# Nanobody replacements against Leptospira glyoxalase

The target is glyoxalase from Leptospira.

Target sequence: MIKFNQVMLYVNDQKRIADFWVNHFGYKVEGREEYGETFAIILSDGRPNSTKLVLQNKAAVAAANPDMNLGTPSILLSTDENIDALYKRLKEEKIAVGDMVNFPNGKKVFNFPDFEGNYFAIIED

Starting nanobody, numbered sequentially: EVQLVESGGGLVQPGGSLTLSCAASGSNFRIYDMAWYRQAPGKKRELVAGITSDGSLNYMDSVKGRFTISRDNAKNSVYLQMNSLRAEDTAVYYCAAMSIELLLRYGLDGYWGQGTLVTVSS

Every structure and binding effect described here is computed, not measured.

## Methionine 98 to glycine, leucine 104 to isoleucine

In the binder's CDR3, Met98 rests against target Val101, Phe103 and Pro104, while Leu104 meets target Ser74, Ile75, Phe120 and Ala121. With both replaced, predicted affinity increases greatly, and this variant becomes the incumbent.

Gly98 makes little contact. Ile104 reaches target Leu76 and forms a backbone hydrogen bond to target Asn111, and binder Arg105 gains hydrogen bonds to target Thr72 and Ser74. Less bulk at 98 and a β-branched residue at 104 may seat the loop better, though their contributions cannot be separated.

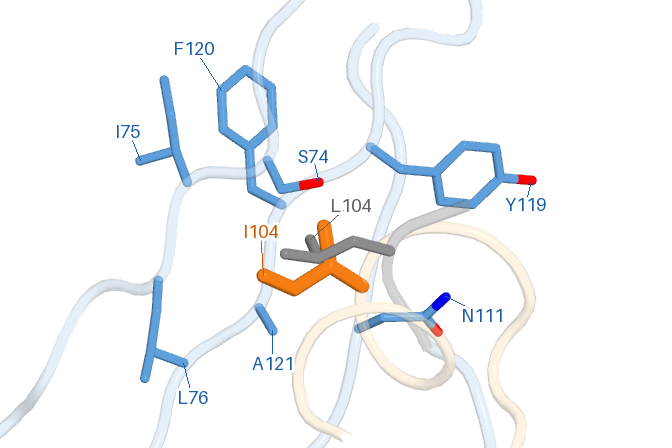
Leucine 104 to isoleucine, old side chain gray and new orange, with target residues including Leu76, Asn111 and Phe120 in blue. Only one of the repeated predictions is pictured each time, with dashes for its possible hydrogen bonds; some don't hold up in repeat predictions, and the text doesn't count them.

## Aspartate 109 to leucine

CDR3 Asp109 touches target Val101 and, in the starting design, lies near target Asp99. Predicted affinity increases, so the replacement is carried forward.

Leu109 contacts both Val101 and Pro104 of the target. It probably helps by removing repulsion between negative charges and matching a nonpolar surface.

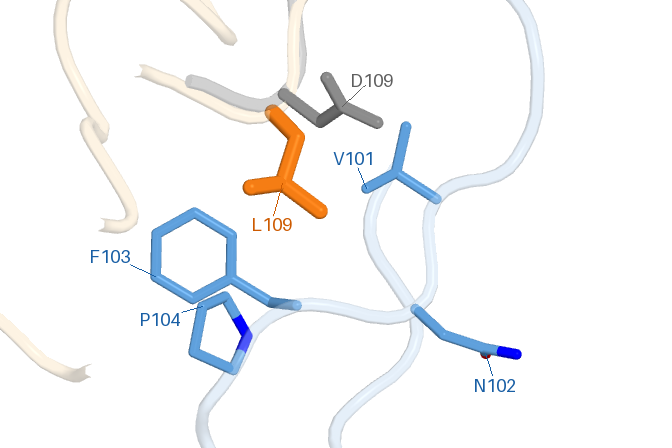
Aspartate 109 to leucine, beside target Val101 through Pro104.

## Isoleucine 100 to tryptophan, leucine 103 to serine

CDR3 Ile100 lies against target Leu76 and Phe103. Binder Leu103 meets target Val101 and Val109, and its backbone hydrogen-bonds to target Asn111. The pair brings a large decrease in predicted affinity and is dropped.

Neither new residue holds a steady contact. Tryptophan may be too large for its site, and serine too small and polar to cover the valines.

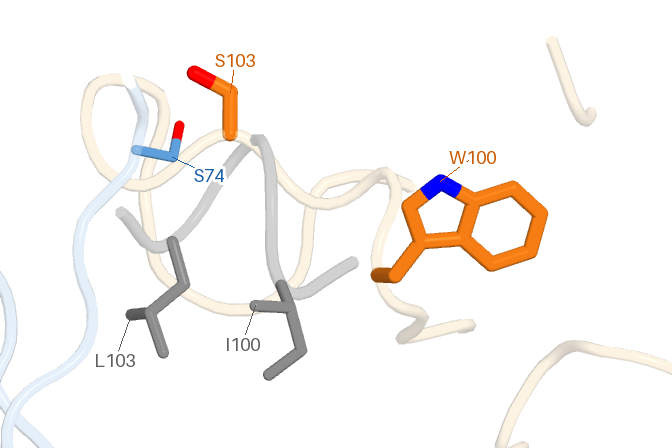
Isoleucine 100 to tryptophan and leucine 103 to serine near target Ser74, with the old binder overlaid on the new pose.

## Glycine 98 to phenylalanine, isoleucine 104 to leucine

Binder Gly98 only grazes target Phe103 and Pro104. The incumbent's Ile104 contacts target Ser74, Ile75, Leu76, Tyr119 and Phe120 and hydrogen-bonds to Asn111. Predicted affinity decreases sharply, and the incumbent stays.

Phe98 covers target Val101, Phe103 and Pro104, but Leu104 keeps only Ser74 and Phe120, and binder Leu103 leaves both target valines. The ring may gain its contacts by displacing the rest of CDR3.

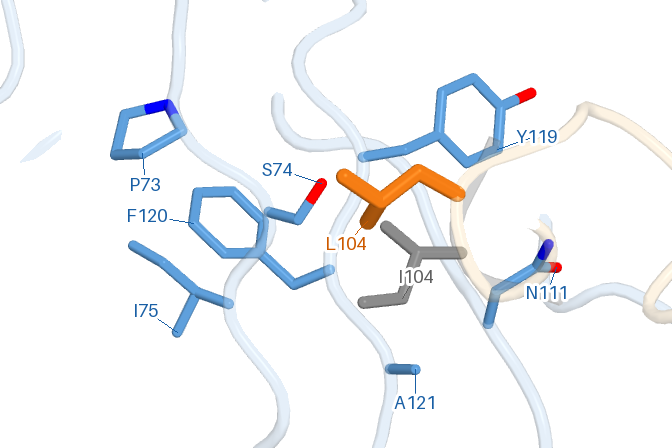
Isoleucine 104 to leucine, among target residues including Ser74, Asn111 and Phe120.

## Asparagine 58 to methionine, serine 99 to leucine, isoleucine 104 to leucine

CDR2 Asn58 hydrogen-bonds to the backbone of target Pro104. In CDR3, Ser99 brushes target Phe103, and Ile104 occupies the patch around target Leu76 and Phe120. This variant is set aside, as predicted affinity decreases greatly.

No reliable binding pose emerges, so contacts cannot explain the result, although methionine's side chain cannot donate asparagine's hydrogen bond.

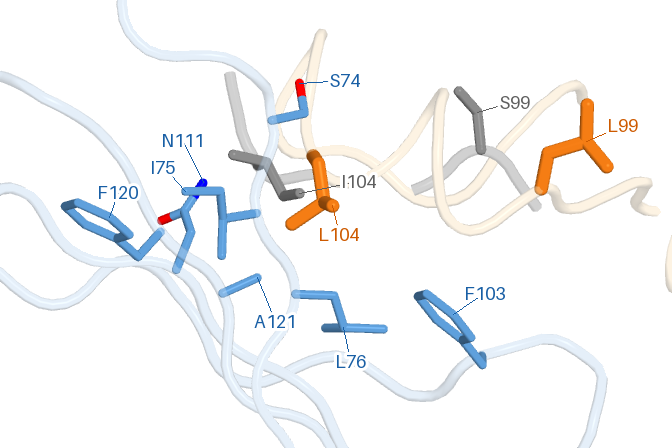
Isoleucine 104 to leucine and serine 99 to leucine, with target Leu76, Phe103 and Phe120.

## Glycine 98 to proline

Binder Gly98 sits at the edge of contact with target Phe103 and Pro104. Proline decreases predicted affinity, so glycine remains.

Pro98 presses against both residues, but binder Leu103 loses target Val101 and binder Leu109 loses target Pro104. This single replacement suggests that the loop benefits from glycine's small size or backbone freedom.

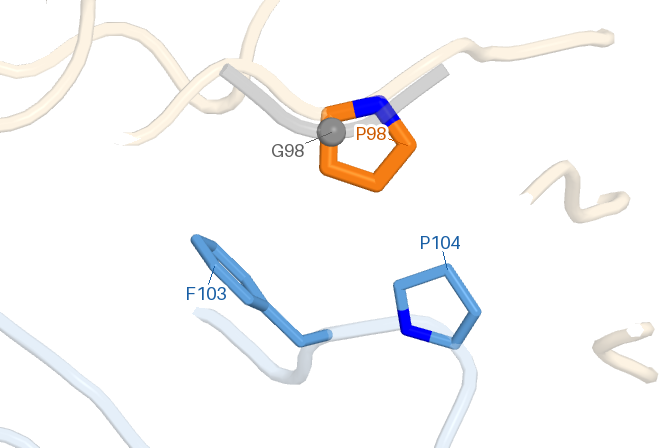
Glycine 98 to proline, beside target Phe103 and Pro104.

## Glycine 107 to tyrosine

CDR3 Gly107 lightly touches target Val101 and Asn111. A large decrease in predicted affinity follows, leaving the incumbent in place.

Tyr107 reaches target Gly98, Asp99 and Asn111 and hydrogen-bonds to the Asp99 backbone, while binder Leu103 loses target Val101. The added contacts probably fail to compensate for disturbing a loop shape that glycine allows.

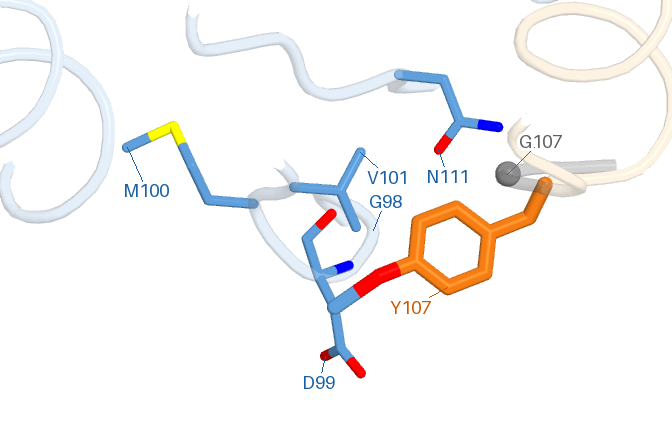
Glycine 107 to tyrosine, with target Gly98 through Val101 and Asn111.

## Aspartate 33 to serine, isoleucine 51 to phenylalanine, glycine 107 to lysine

All three binder residues make marginal contact: CDR1 Asp33 with target Phe103 through Asn105, CDR2 Ile51 with target Pro104, and Gly107 with target Val101 and Asn111. Predicted affinity decreases steeply, and none of the replacements is kept.

Ser33 meets target Phe103 and Pro104, Phe51 stays peripheral, and Lys107 reaches target Tyr119. Binder Asn58 loses its hydrogen bond, and CDR3 loses contacts with target Val101 and Leu76. Removing Gly107 may again contribute.

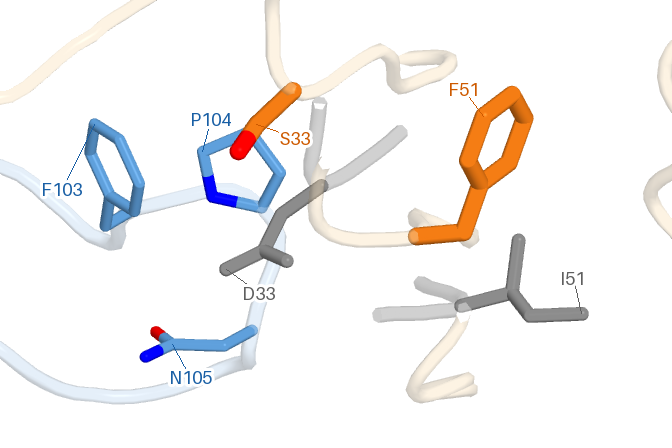
Aspartate 33 to serine and isoleucine 51 to phenylalanine, near target Phe103 through Asn105.

## Asparagine 58 to leucine, isoleucine 100 to lysine

Binder Asn58 bonds to the target's Pro104 backbone, and binder Ile100 covers target Leu76 and Phe103. Replacing both greatly decreases predicted affinity, so the incumbent stands.

Neither new residue settles against the target. Leucine lacks the hydrogen-bonding amide, and lysine's charge is probably costly to bury on a nonpolar patch.

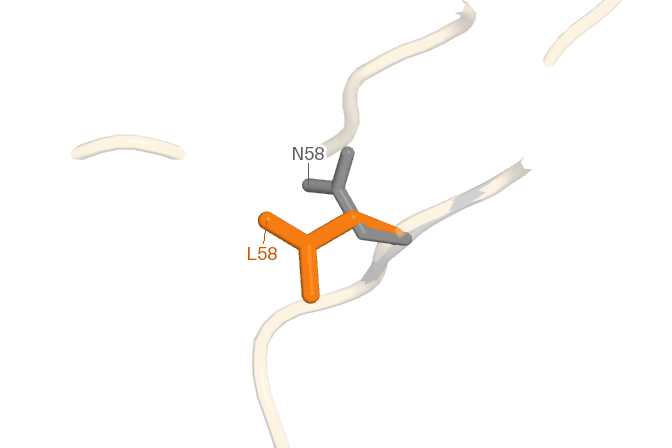
Asparagine 58 to leucine, with the old binder overlaid on the new pose and no target residue close enough to draw.

## Aspartate 33 to glutamate, arginine 105 to tyrosine

Binder Asp33 skims target Phe103 through Asn105, and in the incumbent, CDR3 Arg105 only brushes target Ser74 and Asn111. Predicted affinity decreases, and the variant is dropped.

Glu33 lies against target Phe103 and Pro104, while Tyr105 remains marginal. Pushing a carboxylate toward nonpolar rings may be unfavorable, but neither replacement is tested alone.

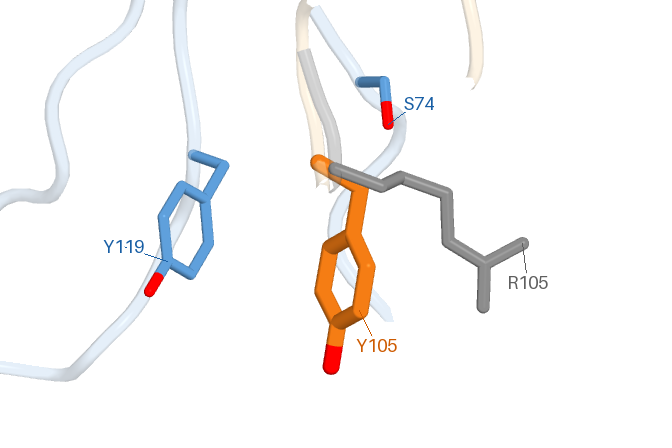
Arginine 105 to tyrosine, near target Ser74 and Tyr119.

## Aspartate 33 to leucine, alanine 35 to tryptophan

In CDR1, Asp33 borders target Pro104, and Ala35 rests directly on it. The incumbent is retained after a large decrease in predicted affinity.

Leu33 contacts target Phe103 and Pro104. Trp35 also touches Pro104 and hydrogen-bonds to the target's Asn102 backbone, but binder Tyr37 and Asn58 lose their bonds to the target backbone. The added bulk probably shifts the target loop away from these partners.

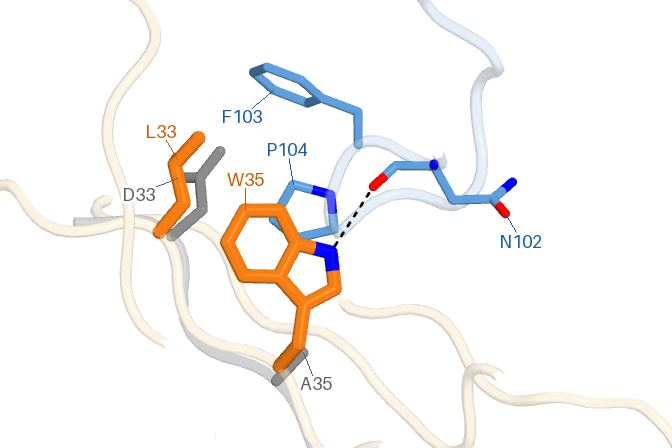
Aspartate 33 to leucine and alanine 35 to tryptophan beside target Asn102 through Pro104, with the old binder overlaid on the new pose.

## Glycine 98 to methionine, isoleucine 104 to leucine, arginine 105 to lysine

Binder Gly98 grazes target Phe103 and Pro104, Ile104 fills the patch around target Leu76, and Arg105 skims target Ser74 and Asn111. Predicted affinity decreases greatly, and the incumbent holds.

Met98 gains closer contact, but Leu104 lacks target Leu76, Tyr119 and the Asn111 hydrogen bond. Lys105 stays peripheral. This reverses the first variant's replacements, supporting the inference that glycine and isoleucine together position CDR3.

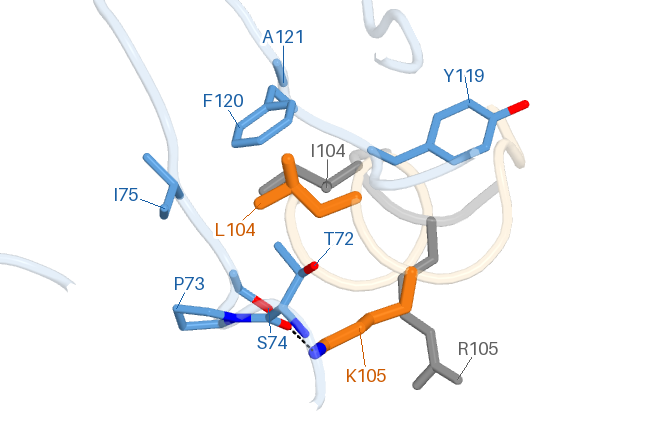
Isoleucine 104 to leucine and arginine 105 to lysine, with target Ser74, Ile75, Phe120 and Ala121.

## Isoleucine 31 to phenylalanine, serine 99 to asparagine, leucine 103 to methionine

CDR1 Ile31 has no stable contact, CDR3 Ser99 brushes target Phe103, and Leu103 covers target Val101 and Val109. Predicted affinity increases, and all three replacements enter the incumbent.

Phe31 and Asn99 add no contacts. Met103 keeps the valines and the backbone bond to target Asn111 while adding target Phe103 and Phe110. Its longer, flexible chain plausibly fits these strands better, though the other replacements may contribute indirectly.

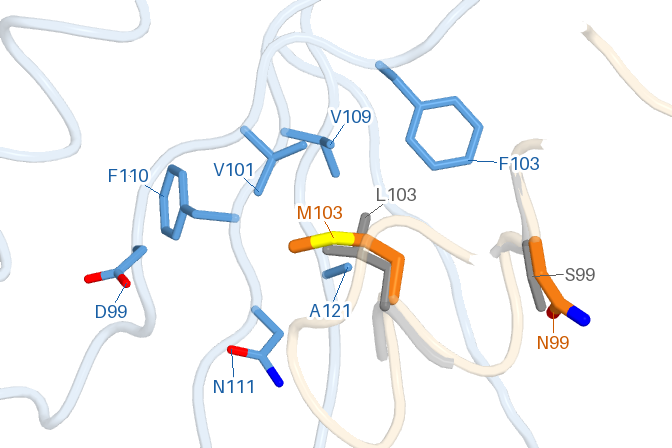
Leucine 103 to methionine and serine 99 to asparagine, with target Val101, Phe103, Val109 and Phe110.

## Isoleucine 104 to serine

Binder Ile104 now contacts target Ser74, Ile75, Leu76, Phe120 and Ala121. With serine, predicted affinity decreases sharply, so isoleucine stays.

Ser104 retains the backbone bond to target Asn111 but otherwise meets only Phe120. The position's value therefore seems to depend on nonpolar bulk, beyond the hydrogen bond.

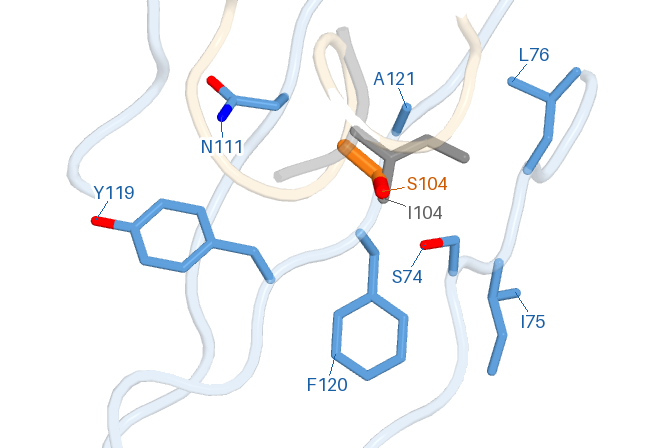
Isoleucine 104 to serine, with target Leu76, Asn111 and Phe120.

## Tyrosine 106 to serine

CDR3 Tyr106 makes only glancing contact with target Asn111. Predicted affinity is essentially unchanged, and the incumbent keeps tyrosine.

Ser106 is similarly peripheral, suggesting that the ring contributes little to the interface.

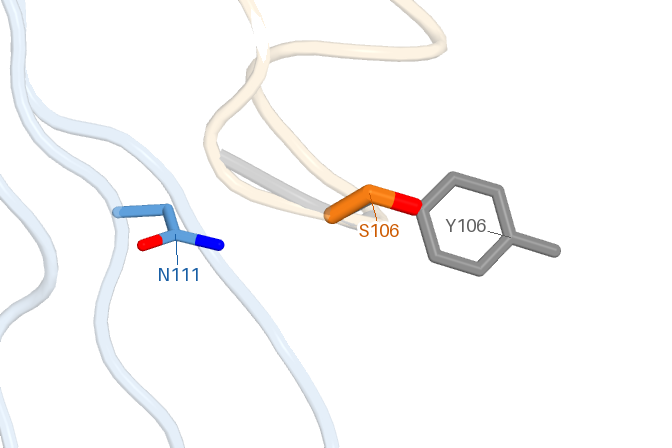
Tyrosine 106 to serine, near target Asn111.

## Isoleucine 104 to leucine, arginine 105 to leucine, tyrosine 106 to tryptophan

Binder Ile104 sits against target Leu76 and its neighbors, while Arg105 and Tyr106 lie loosely near target Asn111. Together the replacements greatly decrease predicted affinity and are discarded.

The binder's placement is too uncertain to interpret contacts. The result agrees with earlier variants restoring Leu104, although each also carries other replacements.

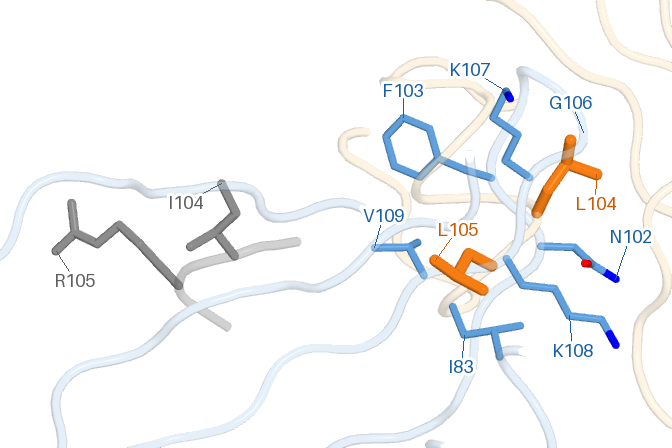
Isoleucine 104 to leucine and arginine 105 to leucine, overlaid on the earlier design's pose, with target residues including Phe103, Lys107 and Val109.

## Glycine 50 to phenylalanine

CDR2 Gly50 just reaches target Pro104. Predicted affinity decreases greatly, and glycine is retained.

No dependable pose is predicted. One possible reason is that the ring takes up space the target loop needs.

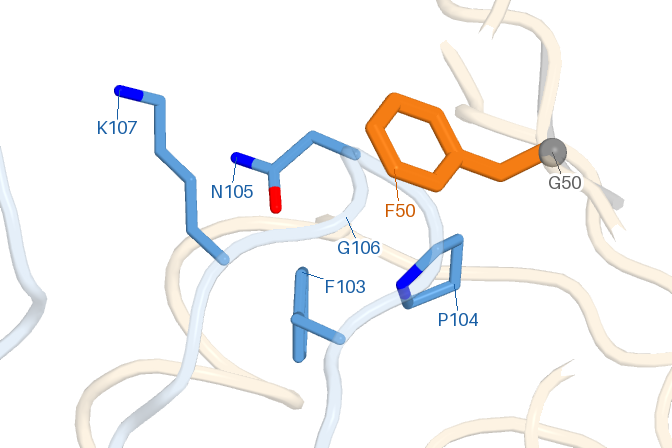
Glycine 50 to phenylalanine, overlaid on the earlier design's pose, beside target Phe103 through Lys107.

## The resulting design

The best design carries Phe31, Gly98, Asn99, Met103, Ile104 and Leu109. Its predicted affinity is far above that of the starting nanobody, and its interface is modelled with confidence.

Final sequence: EVQLVESGGGLVQPGGSLTLSCAASGSNFRFYDMAWYRQAPGKKRELVAGITSDGSLNYMDSVKGRFTISRDNAKNSVYLQMNSLRAEDTAVYYCAAGNIELMIRYGLLGYWGQGTLVTVSS

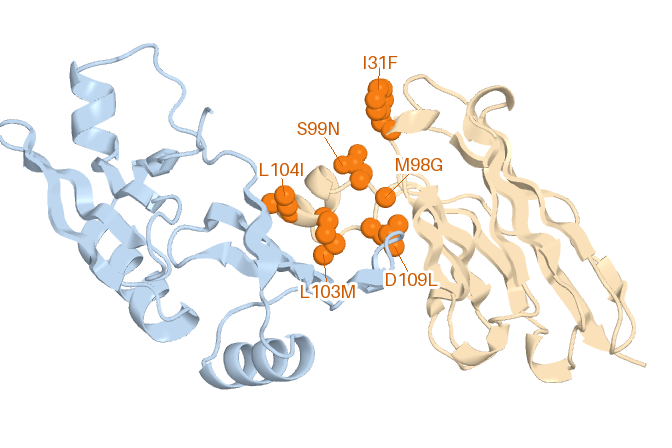
The final complex, with the target pale blue, the binder pale orange and the replaced side chains as orange spheres.

## What the predictions favor

The predictions favor a nonpolar CDR3 face across the target's strands: Ile100 on target Leu76 and Phe103, flexible Met103 over target Val101, Phe103, Val109 and Phe110, and β-branched Ile104 on the patch around target Leu76 and Phe120. The backbones of binder residues 103 and 104 hydrogen-bond to target Asn111. At binder position 109, near target Val101 and Asp99, leucine is preferred to aspartate.

Around target Pro104, they favor small binder residues, Ala35, Gly50 and Gly98, with Tyr37 and Asn58 supplying hydrogen bonds to the target backbone. Binder position 106 tolerates serine.

They disfavor enlarging those small residues or binder Gly107, and placing polar side chains at binder positions 100, 103 or 104, though some of this evidence comes from combined replacements. New contacts at one position are a poor guide when established contacts elsewhere are lost.